# Exploring a minibinder for bacterial glutathione peroxidase

The target is a bacterial glutathione peroxidase.

Target sequence: MPTVYDFSAKSLAGEDISLQRFENQVLLIVNTASACGFTPQYKGLQELYADLSPRGFAVLGFPCNQFGAQEPGDAKQIAEFCETKYAVTFPMFAKIDVNGSNAHPLYEHLKREKSSLLGPSIKWNFTKFLVDRSGKVVARHAPTARPEGLRKEIEALL

Starting binder sequence: MKKKDVKKINKEMRKILKEFNKLSKTYYDIIVKYGLEAKDDEEVKELVEIFEYLFDIMSKMTEFIEKN

Predicted starting complex, target first:
């Protein structure tokens, strides 16, 4: 059965990264935006990462401009924003599409594995997918799920 | 529909989408204020479901705007 480890994505620096490098870690995969009312969630995501990464946890951030055009910047602008505003140290990737014919293959996999109540498509910025240590998608969380509120669920998978 | 009318309608749709974004932010601020988590409470699960419809509408509005 396919896992997230079967996929690769470009980092913000343009390097092709195999997701297999995150093997044996719990992952929280999030489509992000810099100009969204939910952008303050970067703080909670960073705090989870800082606290839990020593125990085998990572956040994977995928900038996406498909929801209200709230991620218009290029990779350099996105990297500067993440660093200067929220001191992000978890992995950030190059901007992708998550819906439509040009959707990144990773997101086609994520959506196939976990749908929302109203179907598989990503509904808004800061939709979250939780992945266990074997690379299996185990949960999907709405944009309004606070990162802090996911802590117990993440810890149960560690 | 005429091309110039499509542009005007898209401008109006962007204004409507902006108001929906404000509503979604207001809801999120309530979630934060009261520490609400769906897994702990059936009423919170119902609220999350209600707002899934809001996000679905916002997504469809975004798709319309970008196609036209």
């Amino acid at each position: 059965m396919p896992t997230v480890y079967d996929f690769s994505a470009k980092s913000l620096a343009g390097e092709d990264i195999s997701l297999q490098r995150f093997e044996n870690q719990v992952l929280l995969i999030v489509n992000t935006a810099s100009a969204c009312g939910f952008t303050p969630q970067y703080k909670g995501l960073q705090e989870l990462y800082a606290d839990l990464s020593p125990r085998g946890f990572a956040v994977l951030g995928f900038p996406c401009n498909q929801f209200g055009a709230q991620e218009p910047g290029d990779a350099k602008q996105i990297a500067e924003f993440c660093e200067t505003k929220y001191a992000v140290t978890f992995p950030m990737f190059a901007k992708i599409d998550v819906n439509g014919s040009n959707a990144h293959p990773l997101y086609e996999h994520l959506k196939r594995e976990k749908s929302s109540l109203l179907g598989p498509s990503i509904k808004w910025n800061f939709t979250k997918f939780l992945v266990d240590r074997s690379g299996k998608v185990v949960a999907r969380h709405a944009p309004t799920a606070r990162p802090e509120g996911l802590r117990k669920e993440i810890e149960a998978l560690l | 529909m005429k091309k110039k009318d499509v542009k005007k309608i898209n401008k109006e749709m962007r204004k409507i989408l902006k108001e929906f974004n404000k509503l979604s932010k207001t809801y999120y601020d309530i979630i934060v204020k009261y520490g609400l988590e769906a897994k702990d409470d059936e009423e919170v699960k119902e609220l999350v479901e209600i707002f899934e419809y809001l996000f679905d509408i916002m997504s469809k509005m975004t798709e319309f705007i970008e196609k036209n």

All structures and effects described here come from computational predictions, not from measurements.

## 1. Position 17

The starting binder is the first working design, against which a variant is compared. What happens on changing L to K at position 17, in its first helix?

Result: Predicted affinity is far lower. Binder L17 only grazes target G68 and W124, yet with lysine the complex cannot be placed reliably. A charge may be unwelcome in this hydrophobic spot. The working design stays.

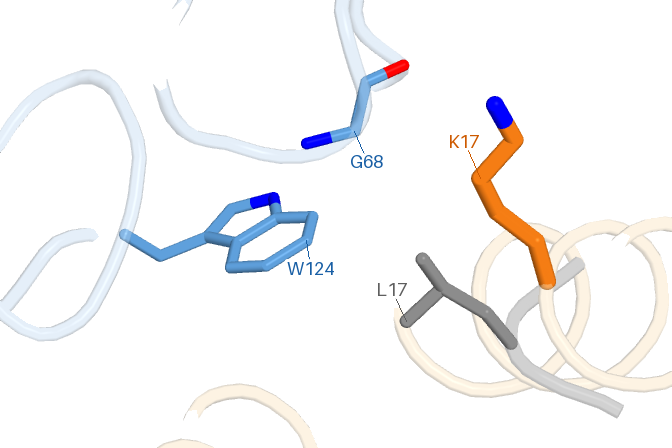
L to K at position 17, overlaid on the earlier pose near target G68 and W124, with the old side chain gray, the new one orange and target residues blue. Throughout, dashed lines are the polar contacts of just the one model drawn; only those that persist from model to model count as bonds in the text.

## 2. Position 55

How does the binder respond to F to L at position 55, in its second helix?

Result: The substitution is predicted to weaken binding and is dropped. Phenylalanine lies against target F38, K123, W124, P143 and T144, whereas leucine misses K123 and T144. The shorter, branched side chain probably fills this broad patch less well.

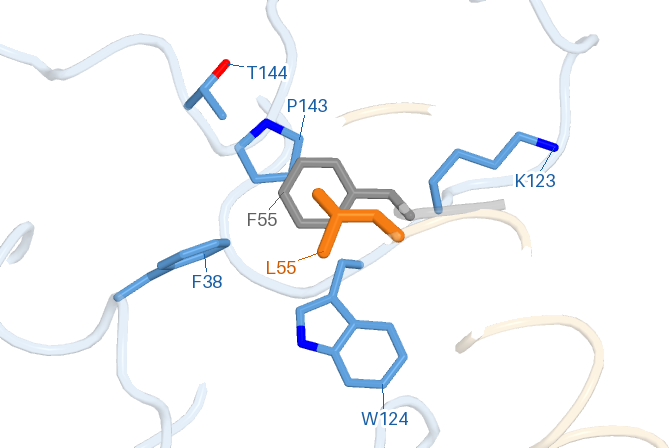
F to L at position 55, with target F38, K123, W124, P143 and T144.

## 3. Position 28

What follows from Y to Q at position 28, in the first helix?

Result: Predicted affinity is lower, so tyrosine stays. Its ring rests on target F38, Q41, T144 and R146, and glutamine keeps only F38 and R146. Glutamine offers a polar tip but no broad aromatic face, which may explain the loss.

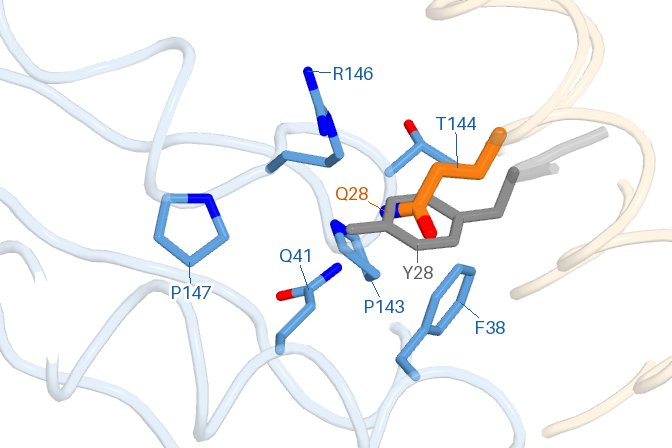
Y to Q at position 28, with target F38, Q41, T144 and R146.

## 4. Position 24

What is the effect of S to N at position 24, one turn earlier?

Result: This substitution is expected to enhance affinity, and the variant becomes the working design. Serine hardly reaches target F38, while the longer asparagine settles against it. Binder F20 also meets target W124, and binder N21 gains contact with C36 and a hydrogen bond to the A35 backbone. Filling a small gap seems to seat the helix more closely.

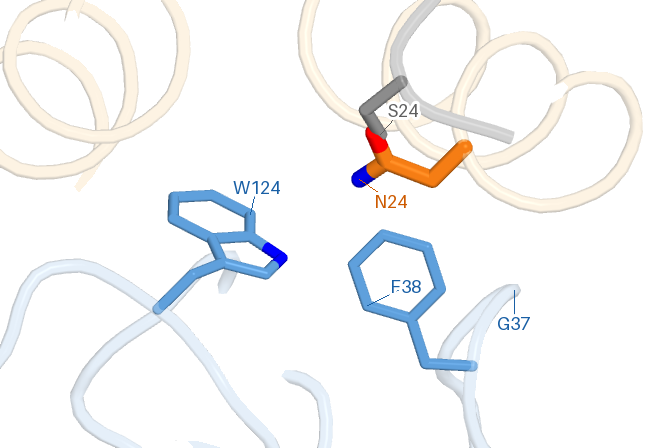
S to N at position 24, with target G37, F38 and W124.

## 5. Position 31

How does I to F at position 31, late in the first helix, fare?

Result: It is predicted to weaken binding greatly and is discarded. Isoleucine touches target T144 and R146, but phenylalanine touches only T144. Binder F20 and N21 also lose their new contacts, suggesting that the bulky ring shifts the helix.

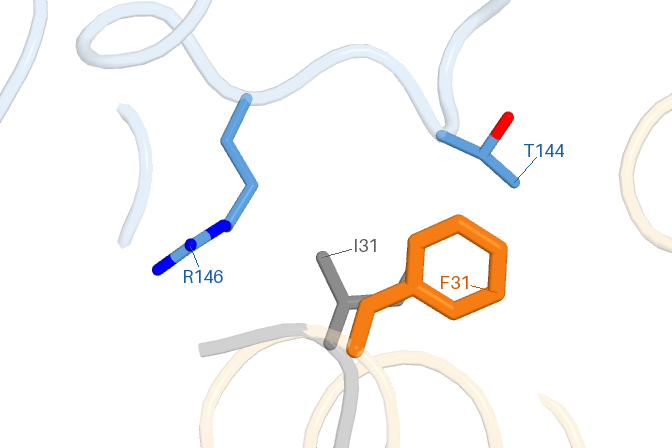
I to F at position 31, with target T144 and R146.

## 6. Position 28

What comes of Y to F at position 28?

Result: Predicted affinity drops steeply, and tyrosine is retained. It contacts target F38, Q41 and R146, whereas the phenylalanine variant has no dependable binding arrangement. Only a hydroxyl is missing, so a polar tip may matter beside Q41 and R146. With the glutamine variant, this suggests that both ring and hydroxyl contribute.

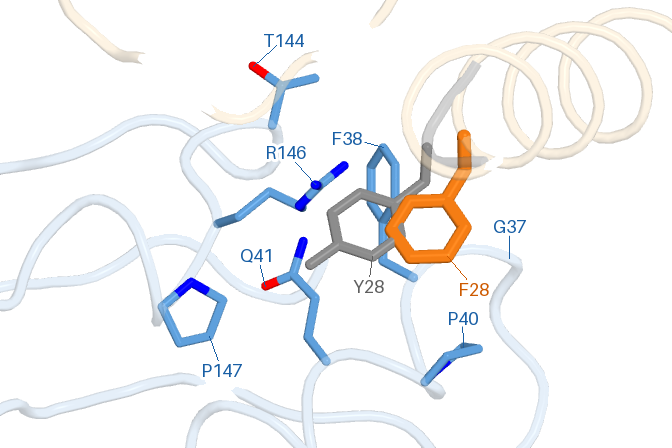
Y to F at position 28, with target F38, Q41 and R146.

## 7. Position 21

What does N to V at position 21, midway along the first helix, do?

Result: A large reduction in affinity is expected, so N21 stays. Its amide hydrogen-bonds to target Q70 and the backbone of A35 and G37, and it rests on C36. Valine's side chain cannot form hydrogen bonds and touches W124 instead. These exposed target loops appear to need a polar partner.

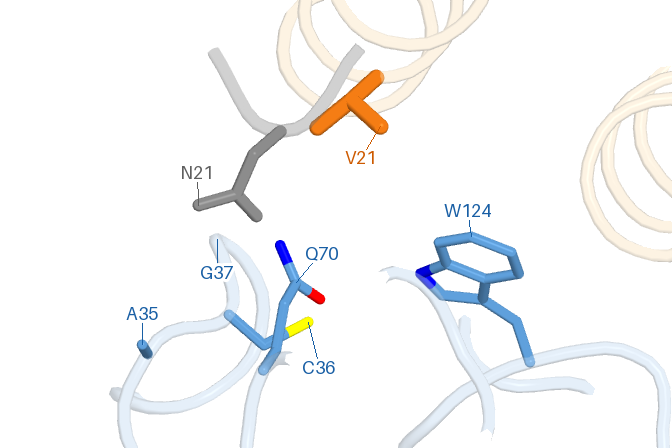
N to V at position 21, with target A35, C36, G37, Q70 and W124.

## 8. Position 25

What happens when the charge is reversed by K to E at position 25?

Result: Predicted affinity is much lower, and the variant is set aside. Both residues lie against target G37, and glutamate even adds a hydrogen bond to its backbone. However, binder F20 loses target W124, and binder N21 loses A35 and C36. The new bond may come at the expense of the neighbouring fit.

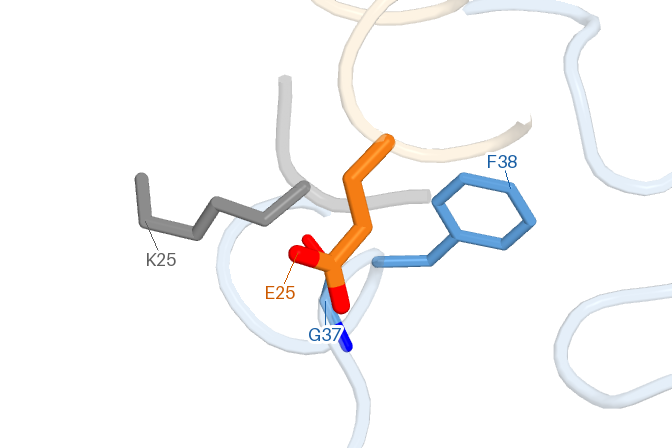
K to E at position 25, with target G37 and F38.

## 9. Position 52

How does E to W at position 52, in the second helix, affect the binder?

Result: It is expected to reduce affinity and is not kept. Glutamate only brushes target S116, L118, K123, A142 and P143, while tryptophan presses against them all. The added contact does not explain the outcome, though losing a negative charge near K123 could contribute.

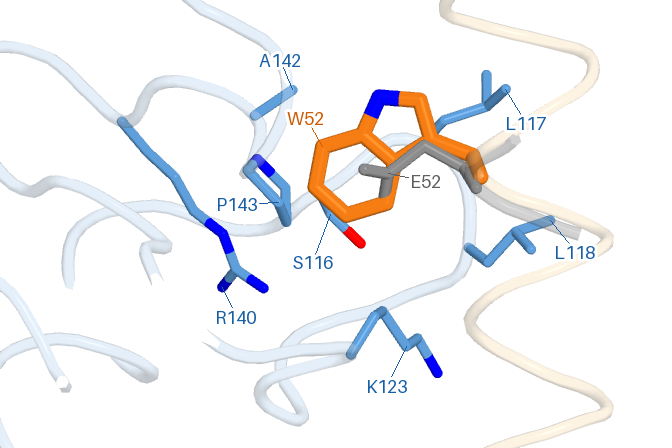
E to W at position 52, with target S116, L118, K123, A142 and P143.

## 10. Position 53

What about Y to F at position 53, next door?

Result: Binding is predicted to weaken sharply, so Y53 remains. Either ring lies on target L118, leaving no local explanation for the hydroxyl's importance. Farther away, binder F20 loses target W124 and binder N21 loses its bond to A35, hinting at a shift of the whole binder.

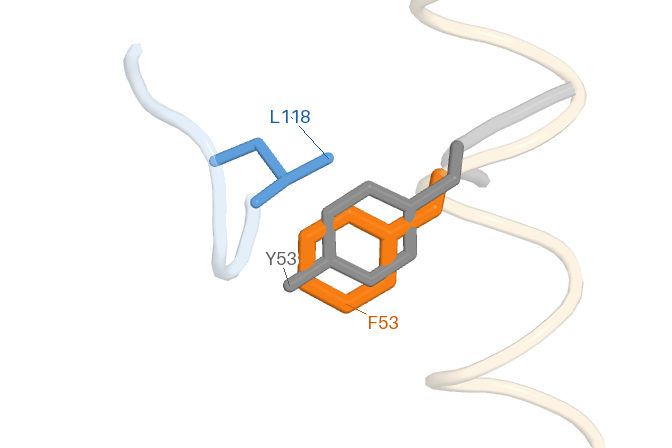
Y to F at position 53, with target L118.

## 11. Position 20

Back in the first helix, what follows from F to L at position 20?

Result: Predicted affinity is lower, and phenylalanine stays. Its ring meets target W124, whereas leucine finds no lasting partner. Neighbouring binder N21 also loses its hold on target A35, C36 and G37. The aromatic contact probably helps position this stretch of helix.

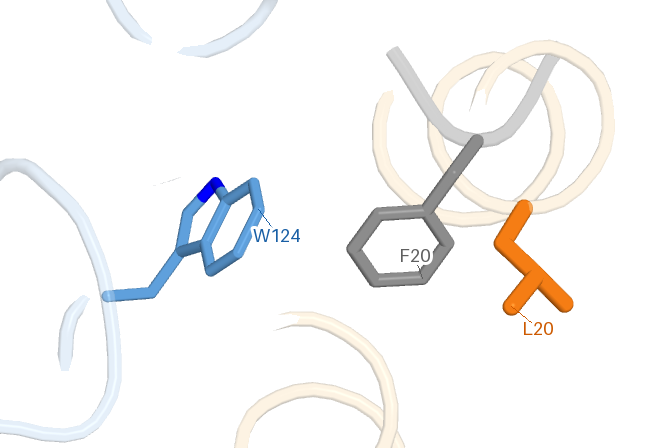
F to L at position 20, with target W124.

## 12. Position 17

What is the effect of L to A at position 17?

Result: The substitution is predicted to weaken binding and is dropped. In the working design, L17 now rests on target G68, while alanine only skims G68 and Q70. Binder T62 also loses G68, and binder S59 loses W124. Taken with the lysine variant, this suggests a need for hydrophobic bulk here.

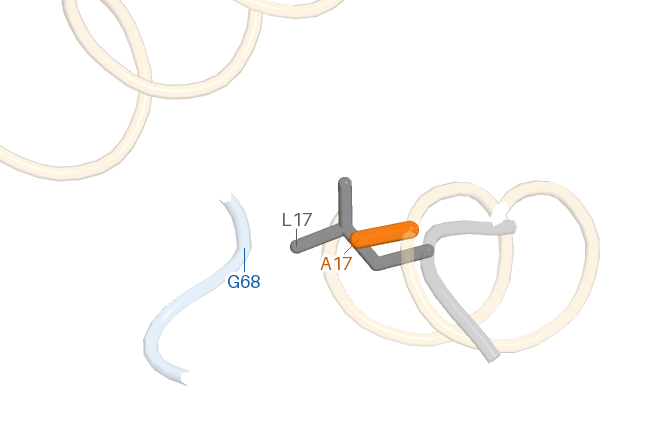
L to A at position 17, with target G68.

## 13. Position 56

How does D to W at position 56, in the second helix, turn out?

Result: It is expected to reduce affinity substantially, so D56 stays. Aspartate touches target L118 and forms a salt bridge with K123. Tryptophan touches both but cannot pair with the lysine's charge, a likely reason for the decline. Binder F20 and N21 lose contacts too.

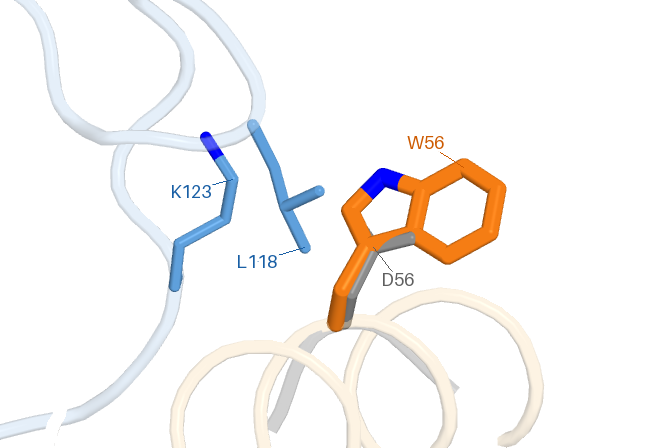
D to W at position 56, with target L118 and K123.

## 14. Position 59

What does S to A at position 59, a turn farther on, do?

Result: Predicted affinity is essentially unchanged, and the working design keeps serine. Both small side chains fit against target F67 and W124, so the hydroxyl appears dispensable between these rings.

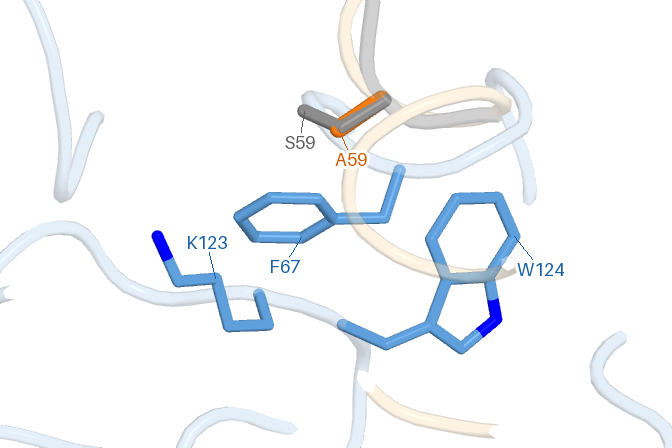
S to A at position 59, with target F67, K123 and W124.

## 15. Position 51

What comes of F to L at position 51, in the second helix?

Result: Predicted affinity is far lower, and the variant is discarded. Phenylalanine only just reaches target T144, and leucine makes no consistent target contact. So slight a contact hardly explains the drop. The ring may instead support the binder's own helices, since binder F20 and N21 again lose contacts.

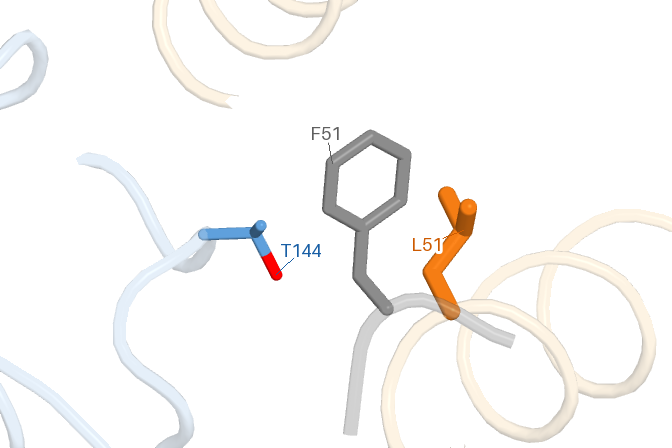
F to L at position 51, with target T144.

## 16. Position 37

What happens with E to Q at position 37, in the loop between the binder's helices?

Result: Little change in affinity is expected, and E37 stays. Glutamine gives up a salt bridge with target R146 but hydrogen-bonds to the backbone of R146 and G149. The backbone of binder G35 and L36 also bonds to R146. These interactions plausibly offset the lost charge pair.

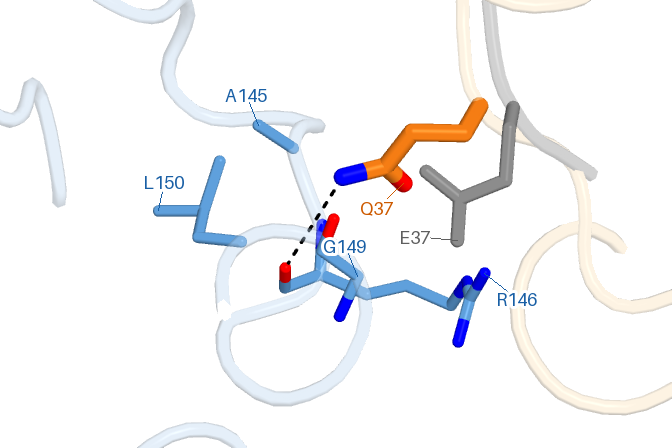
E to Q at position 37, with target R146 and G149.

## 17. Position 31

How does the binder respond to I to T at position 31?

Result: The substitution is predicted to strengthen binding and joins N24 in the working design. Isoleucine simply leans on target T144 and R146. Threonine gives up T144 but hydrogen-bonds to R146 through both side chain and backbone, while binder K25 and Y28 gain target P40. A small polar residue seems to suit the arginine better than a hydrophobic one, especially bulky phenylalanine.

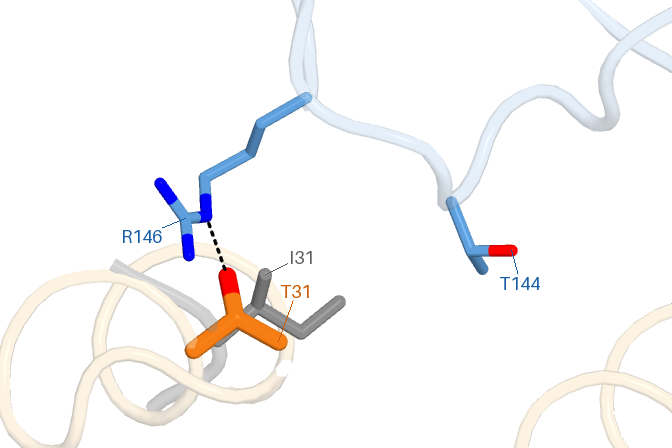
I to T at position 31, with target T144 and R146.

## 18. Position 55

What is the effect of F to M at position 55?

Result: Predicted affinity is higher, and M55 enters the working design. Methionine lets go of target T144 but keeps F38, K123, W124 and P143. Its long, flexible chain may follow this surface better than a rigid ring, and it reaches K123, which leucine misses. Elsewhere, binder Y28 gains a hydrogen bond to the target P40 backbone and binder N21 gains one to Q70, although Y28 and T31 no longer lean on R146.

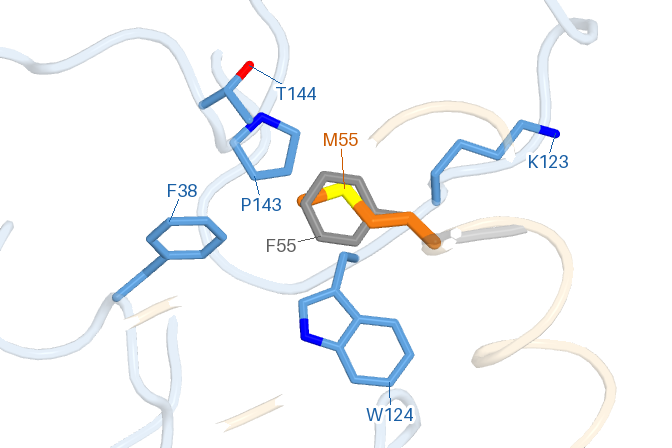
F to M at position 55, with target F38, K123, W124, P143 and T144.

## 19. Position 58

What follows from M to A at position 58, in the second helix?

Result: Predicted affinity stays about level, and M58 is retained. Alanine still touches target W124, so methionine's extra length seems to add little here.

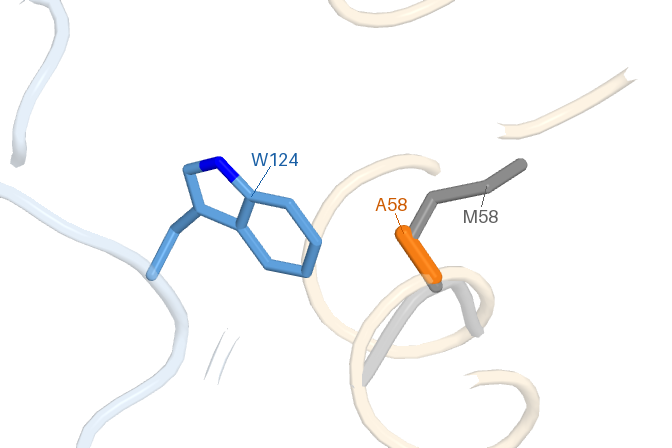
M to A at position 58, with target W124.

## What the predictions favor

The best design overall carries S to N at position 24, I to T at position 31 and F to M at position 55. Its interface is confidently modelled, and its predicted affinity is far higher than that of the starting binder.

Final binder sequence: MKKKDVKKINKEMRKILKEFNKLNKTYYDITVKYGLEAKDDEEVKELVEIFEYLMDIMSKMTEFIEKN

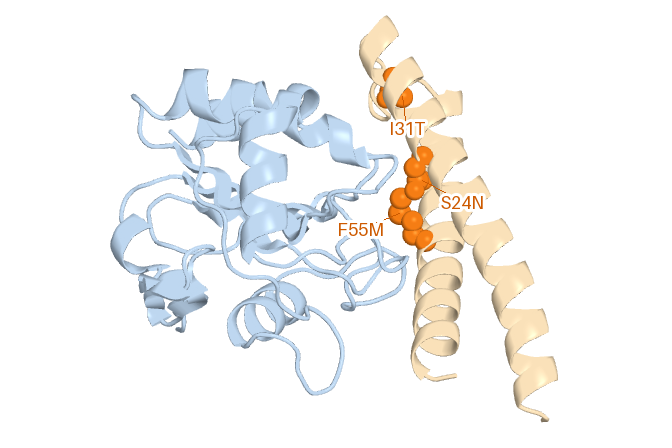
The final complex, with the target pale blue, the binder pale orange and the substituted side chains as orange spheres.

Against the hydrophobic patch of target F38, W124 and P143, the predictions favor a flexible methionine at binder position 55, with an aromatic ring at 20 meeting W124. Target F38 also takes binder N24 and Y28, the latter with both ring and hydroxyl. Binder positions 58 and 59 tolerate alanine.

Around this patch, the predictions favor matched polar groups: binder N21 for the target G37 backbone and Q70, and binder D56 for target K123. Near target R146, glutamate or glutamine serves at binder position 37, and small, polar threonine is preferred at 31, although it has no steady target contact in the final model.

Binder L17, K25, F51 and Y53 are best left in place, even though their direct contacts are modest. The predictions disfavor large aromatics at 31, 52 and 56, leucine in place of the residues at 20, 51 and 55, and removing the polar groups at 21, 28 and 53.